A nanobody on the surface of a staphylococcal DUF1508 protein

The surface this nanobody covers is a set of strands, bordered by loops and a helix, on a DUF1508 domain-containing protein from Staphylococcus. All structures and binding outcomes here are computed predictions, not laboratory measurements.

Target sequence: MYARASIEKSFYILNHGKEYKIDLINADDSKDLDYDYYAVAYRDGVNKSVGADSVREAESKANEAVDLVMDALNEK

Starting nanobody: EVQLAESGGGLVEPGGSLRLSCAASGRTFSSLNLGWGRQAPGKQRELVATILPFGITFYVDSVKGRFTISRDNAKNTVYLQMNSLKPEDTAVYYCNAARLSYGRGSPDSWGQGTQVTVSS

Modelled complex:
Amino acid sequence: MYARASIEKSFYILNHGKEYKIDLINADDSKDLDYDYYAVAYRDGVNKSVGADSVREAESKANEAVDLVMDALNEK
Amino acid sequence: EVQLAESGGGLVEPGGSLRLSCAASGRTFSSLNLGWGRQAPGKQRELVATILPFGITFYVDSVKGRFTISRDNAKNTVYLQMNSLKPEDTAVYYCNAARLSYGRGSPDSWGQGTQVTVSS
């Protein structure tokens, strides 16, 4: 059984000329996870996430998730 | 640490299908970001599909619409359904596991690989 979650909001962040898709995830029904909410960023097959205690906090951390994707793609 | 074991590889004709399976043991499976990577001869390994604990999936463009990743947390298993296979899909396929929500310092776990060969 998958952990149950829903996408609260999706948008794009432009960073150094590259587009990163952001999904804000409500995962409060998932007891095995460390956080109830996540900001997930992705580009070029790489995804990274940061956890939060509310959807508003997750949104405020979207750029942090982008930085993690940039690091994984070896970009600055 | 998670131990991963792949199965389901084989020889298939272009246009054919295969379903790969990966059994996981060790840490709590349901909290892991799972995926499949592949490595063709002379190339670096690339992640082609990932599935988050919430069931949200990501694919590279070259397999989008043809491959489907899924997970069964009750069986500690992740699957890759590969349809419309092409010769360029020929590679060793590796199961991948990583912790959700972490930076570059978090090591991934990889399986031993299963060979997929697409040729006439």

The binder's CDR2 loop lays Leu52, Phe54, Ile56 and Phe58 across a largely hydrophobic patch that includes target Ile25, Tyr38, Val40 and Tyr42. CDR1 hydrogen-bonds to target Asp32 and Asn47, while CDR3 reaches target Ser49, Gly51 and Asp71. Every substitution is in the binder, and each mutant is compared with its parent, the best design so far.

1. What happens with isoleucine in place of Thr50, methionine in place of Leu52 and leucine in place of Ile56? Predicted binding is reduced, and the parent stays. Isoleucine cannot make Thr50's hydrogen bond to target Asn47, and packing against target Val40, Ile7 and Ile25 may also suffer. With no reliable pose for the mutant, these are inferences.

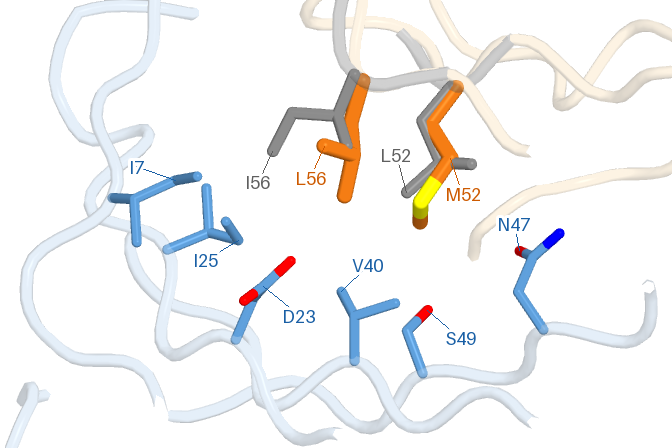
Leucine in place of Ile56 and methionine in place of Leu52 near target Ile25 and Val40, with old side chains gray, new ones orange and target residues blue. The close-ups each come from a single predicted structure, whose polar contacts are dashed; only those that persist from model to model count as bonds in the text.

2. How does the binder fare with valine in place of Ser30 and phenylalanine in place of both Leu52 and Leu100? It is predicted to bind worse, and its placement is uncertain. Valine lacks the hydroxyl that bonded to target Asp32, and the rings may crowd target Val40 and Tyr38, where the leucines rested.

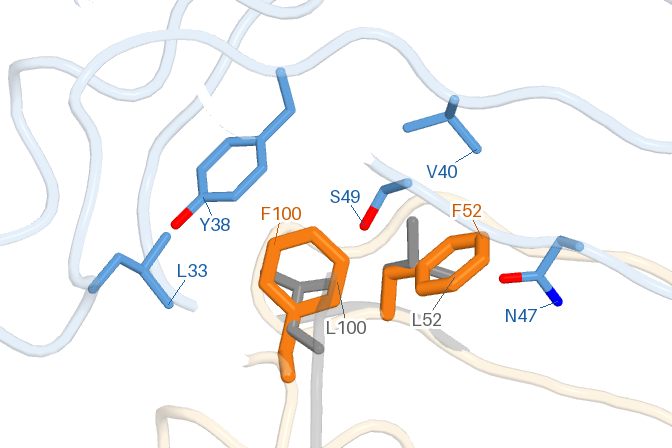
Phenylalanine in place of Leu100 and Leu52, with target Tyr38 and Val40.

3. What about arginine in place of Ser31 and valine in place of Phe58? This is a predicted loss, without a dependable pose. Ser31 only grazes target Asp32 and Leu33, but Phe58 spans target Val40, Tyr42 and Asn47, a surface valine is probably too small to cover.

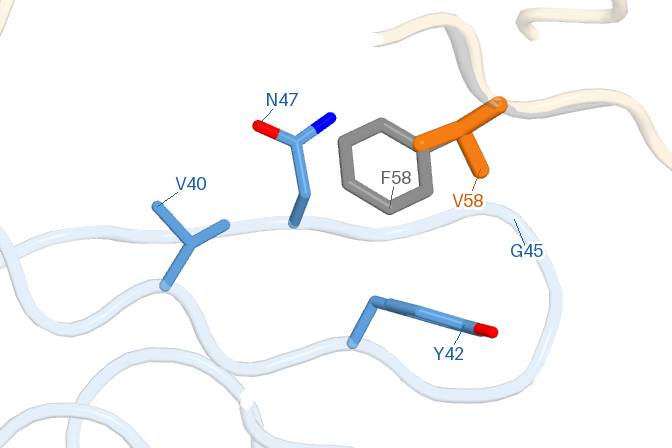
Valine in place of Phe58, with target Val40, Tyr42 and Asn47.

4. What follows from histidine in place of Asn33 and tyrosine in place of Pro53? Predicted binding is about unchanged, so the parent is kept. The binder sits differently: position 33 gives up its hydrogen bond to target Asn47 and brushes Ala5. Position 53 leaves target Leu33 to bond with Asp23 and lie against Ile25 and Val40, which may compensate.

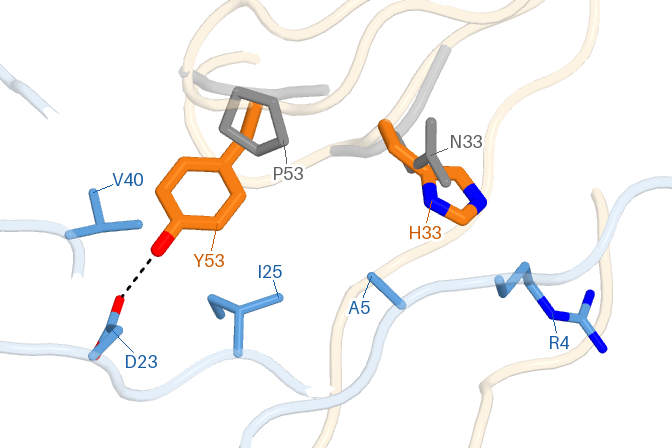
Tyrosine in place of Pro53 and histidine in place of Asn33, with target Ala5, Asp23 and Ile25.

5. What do serine in place of Asn33, leucine in place of Phe54 and lysine in place of Ser101 do? Predicted affinity is lower, and no clear pose emerges. Leucine may underfill the ring's site among target Ala5, Ile25, Ala27, Leu33 and Tyr38, though hydrogen bonds to target Asn47 and Gly51 are also at risk.

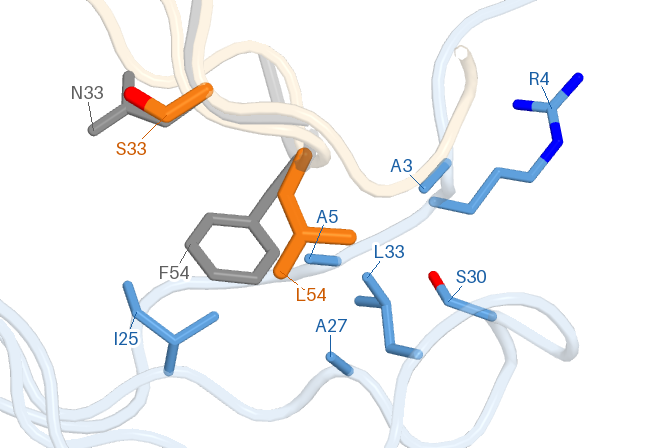
Leucine in place of Phe54 and serine in place of Asn33, with target Ala5, Ile25 and Leu33.

6. And leucine in place of both Ile51 and Phe54, with asparagine in place of Ser101? The mutant is predicted to bind more weakly and cannot be placed with confidence. Ile51 has no steady target contact, so suspicion falls on losing the ring at 54 or enlarging position 101 beside target Ser49 and Gly51.

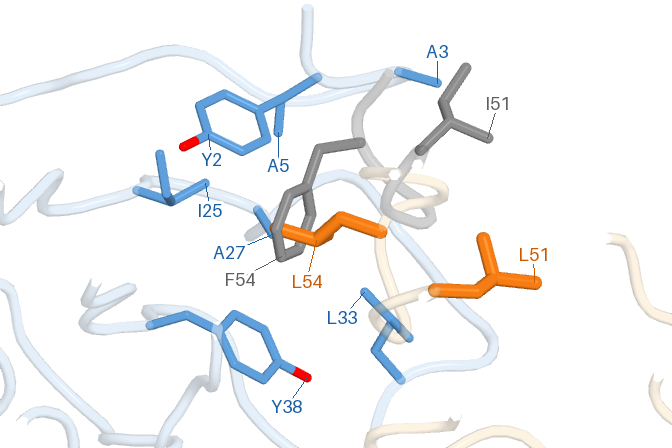
Leucine in place of Phe54 and Ile51, with target Tyr2, Ile25 and Tyr38.

7. How do threonine in place of Gly55, leucine in place of Phe58 and methionine in place of Tyr102 turn out? They give a predicted loss and an unresolved pose. Of the original residues, only Phe58 packs firmly, against target Val40, Tyr42 and Asn47. Its ring may be missed, although replacing glycine could also strain the loop.

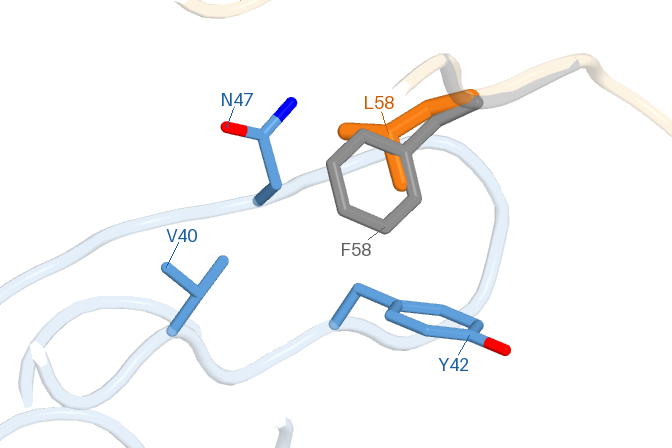
Leucine in place of Phe58, with target Val40, Tyr42 and Asn47.

8. What comes of arginine in place of Ile51 and glutamate in place of Ser101? Predicted binding is reduced. No trustworthy pose shows why, but a long, charged glutamate may fit poorly where serine tucks against target Tyr38 and bonds to the Gly51 backbone.

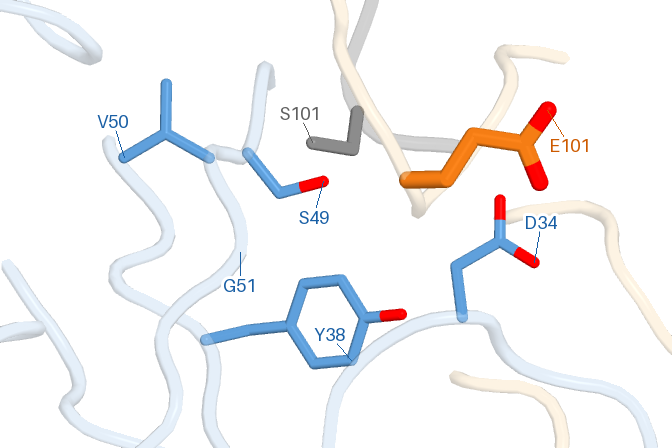
Glutamate in place of Ser101, with target Asp34, Tyr38 and Gly51.

9. What about asparagine in place of Ser31, glutamate in place of Asn33 and methionine in place of Ile56? The predicted gain is large, and this mutant becomes the parent. Asn31 settles against target Asp32 and Leu33, which serine only skimmed, and hydrogen-bonds to the Asp32 backbone. Glu33 keeps the bond to target Asn47, while the flexible Met56 holds target Ile25 and trades Ile7 for Asp23. Binder Phe54 loses target Ala27. No single substitution can take the credit.

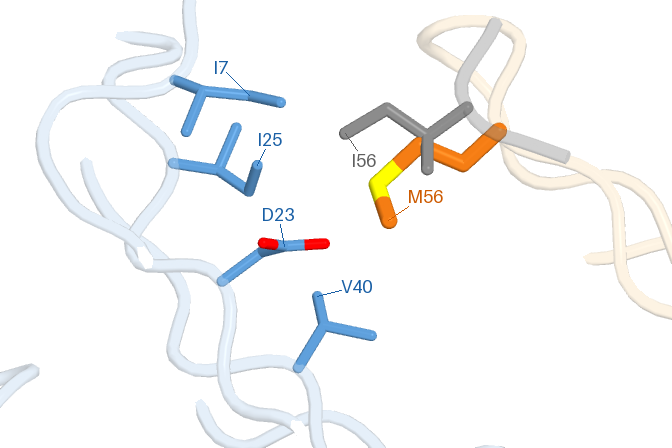
Methionine in place of Ile56, with target Ile7, Asp23 and Ile25.

10. What is the effect of threonine in place of Ser101 and glutamate in place of Asp108? The mutant is predicted to bind worse. Serine lay against target Tyr38, Ser49 and Val50 and bonded to the Gly51 backbone, whereas threonine merely grazes Asp34 and Ser49. That loosening is a plausible cause, since position 108 makes no lasting target contact either way.

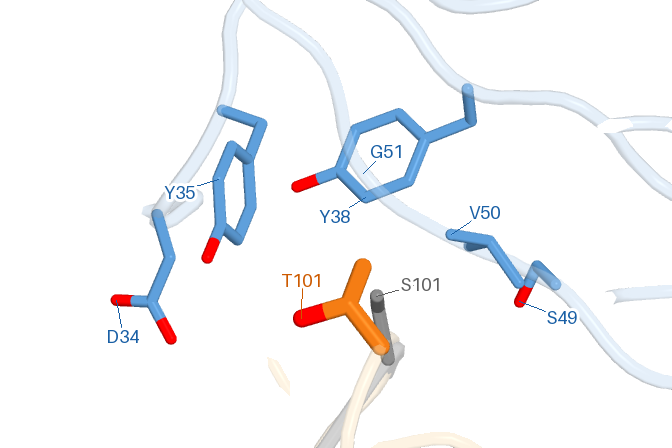
Threonine in place of Ser101, with target Asp34, Tyr38 and Ser49.

11. How about isoleucine in place of Pro53, leucine in place of Met56 and tryptophan in place of Tyr59? Predicted affinity is far lower, with no settled pose. Pro53 touches target Leu33 and makes a backbone hydrogen bond with target Ala3, an arrangement its rigid ring may support. Disturbed packing at target Asp23 and Ile25, or added bulk near Tyr42, could also contribute.

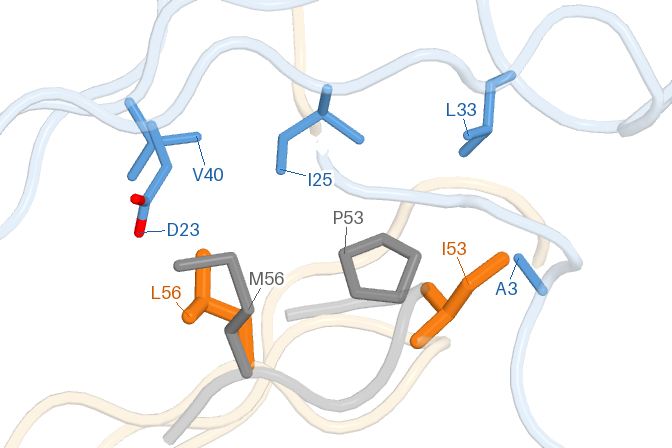
Leucine in place of Met56 and isoleucine in place of Pro53, with target Ala3, Ile25 and Leu33.

12. What happens with histidine in place of Ala98 and lysine in place of Pro107? Predicted binding is improved, and both are carried forward. Neither position steadily touches the target before or after, so direct contacts do not explain it. Binder Tyr102 now rests on target Lys48, perhaps through a reshaped CDR3.

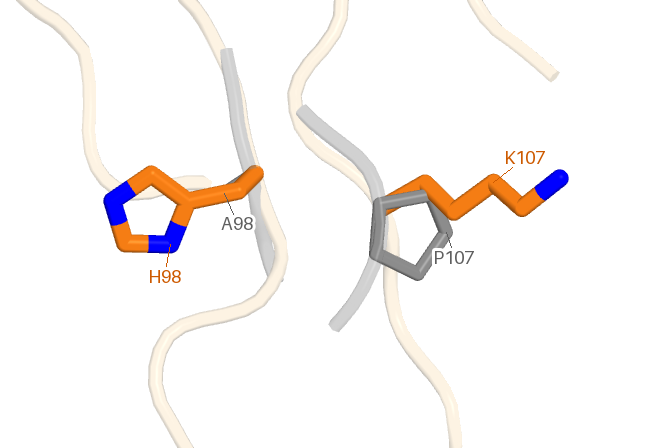
Histidine in place of Ala98 and lysine in place of Pro107, with no target residue near enough to draw.

13. What do methionine in place of Leu34 and threonine in place of Ser101 bring? Predicted binding is essentially unchanged, and the parent stays. Binder position 34 still has no steady partner, while position 101 moves from target Tyr35 to Tyr38 and Val50. Binder Ser30 gains packing on target Asp32 as Asn31 lets go of it, and Tyr102 leaves target Lys48. These exchanges may cancel.

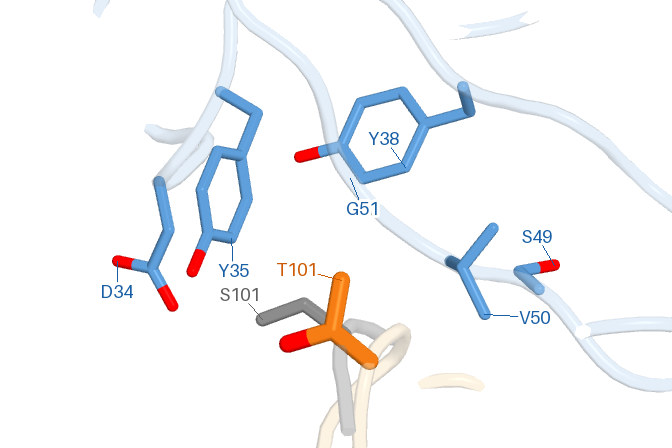
Threonine in place of Ser101, with target Tyr35, Tyr38 and Val50.

14. How does tyrosine in place of Phe54 fare? It is predicted to bind far more weakly, and no convincing pose remains. The only addition is a hydroxyl, which probably finds neither room nor a bonding partner among target Ala5, Ile25, Leu33 and Tyr38.

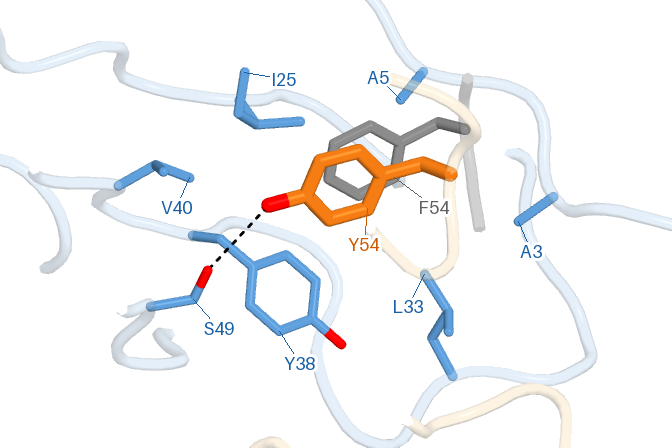
Tyrosine in place of Phe54, with target Ala5, Ile25, Leu33 and Tyr38.

15. What follows from serine in place of Glu33, phenylalanine in place of Leu100 and aspartate in place of Ser101? The result is a large predicted loss. Ser33 loses the bond to target Asn47, and Asp101, whose predecessor touched target Tyr35, sits near target Asp34, where like charges probably repel. Phe100 adds target Leu33 and Val40 to leucine's contacts, but the binder shifts and loses its hold on target Met1, Tyr2 and Ala3.

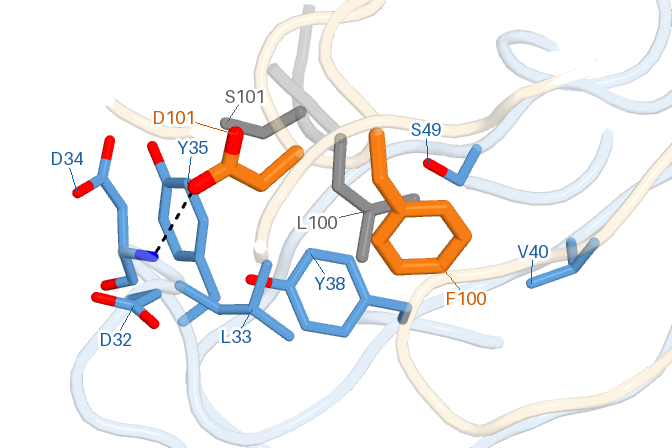
Aspartate in place of Ser101 and phenylalanine in place of Leu100, with target Asp34, Tyr38 and Val40.

16. What does isoleucine in place of Leu52 do? Predicted binding is greatly reduced, leaving the pose undetermined. Leucine rests on target Val40. Isoleucine is equally large but branches nearer the backbone, so shape is the likely problem.

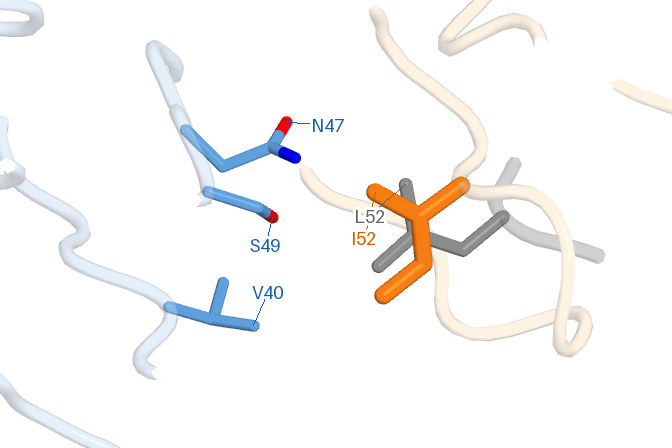
Isoleucine in place of Leu52, with target Val40, Asn47 and Ser49.

17. What about alanine in place of Ser101? This mutant is predicted to bind more tightly and is kept. The parent's serine packs against target Tyr35, while alanine also reaches Tyr38, Ser49 and Val50, suggesting that a small nonpolar group nestles in better. Elsewhere, binder Ser30 takes over packing on target Asp32 from Asn31, which loses its hydrogen bond there, and Leu100 leaves target Ser49.

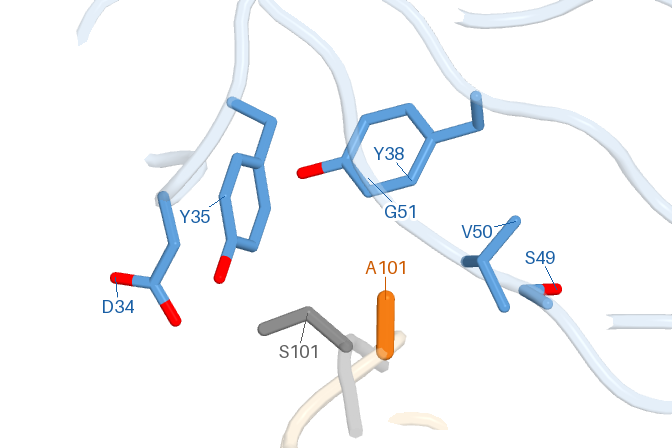
Alanine in place of Ser101, with target Tyr35, Tyr38, Ser49 and Val50.

The best design overall carries Asn31, Glu33, Met56, His98, Ala101 and Lys107. It is predicted to bind far better than the start, with a confidently modelled interface.

Final sequence: EVQLAESGGGLVEPGGSLRLSCAASGRTFSNLELGWGRQAPGKQRELVATILPFGMTFYVDSVKGRFTISRDNAKNTVYLQMNSLKPEDTAVYYCNAHRLAYGRGSKDSWGQGTQVTVSS

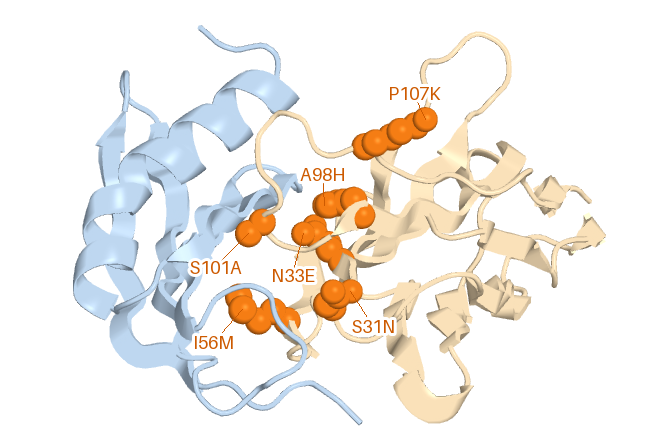
The whole final complex, with the target pale blue, the binder pale orange and side chains that differ from the start as orange spheres.

Against this target, the predictions favor a closely fitted hydrophobic CDR2: Leu52 on target Val40, Phe54 among Ala5, Ile25 and Tyr38, Met56 by Asp23 and Ile25, and Phe58 across Val40 and Tyr42. Around it they favor polar partners, with binder Ser30 bonding to target Asp32, Glu33 and Thr50 to target Asn47, and Arg99 and Arg104 pairing with target Asp34 and Asp71. In CDR3, Leu100 and a small, uncharged residue at 101, preferably alanine, cover target Tyr38.

The clearest things to avoid are tyrosine at binder position 54 and isoleucine at 52. Smaller side chains at 54 or 58 and charged ones at 101 also accompany predicted losses, though each appears only alongside other substitutions.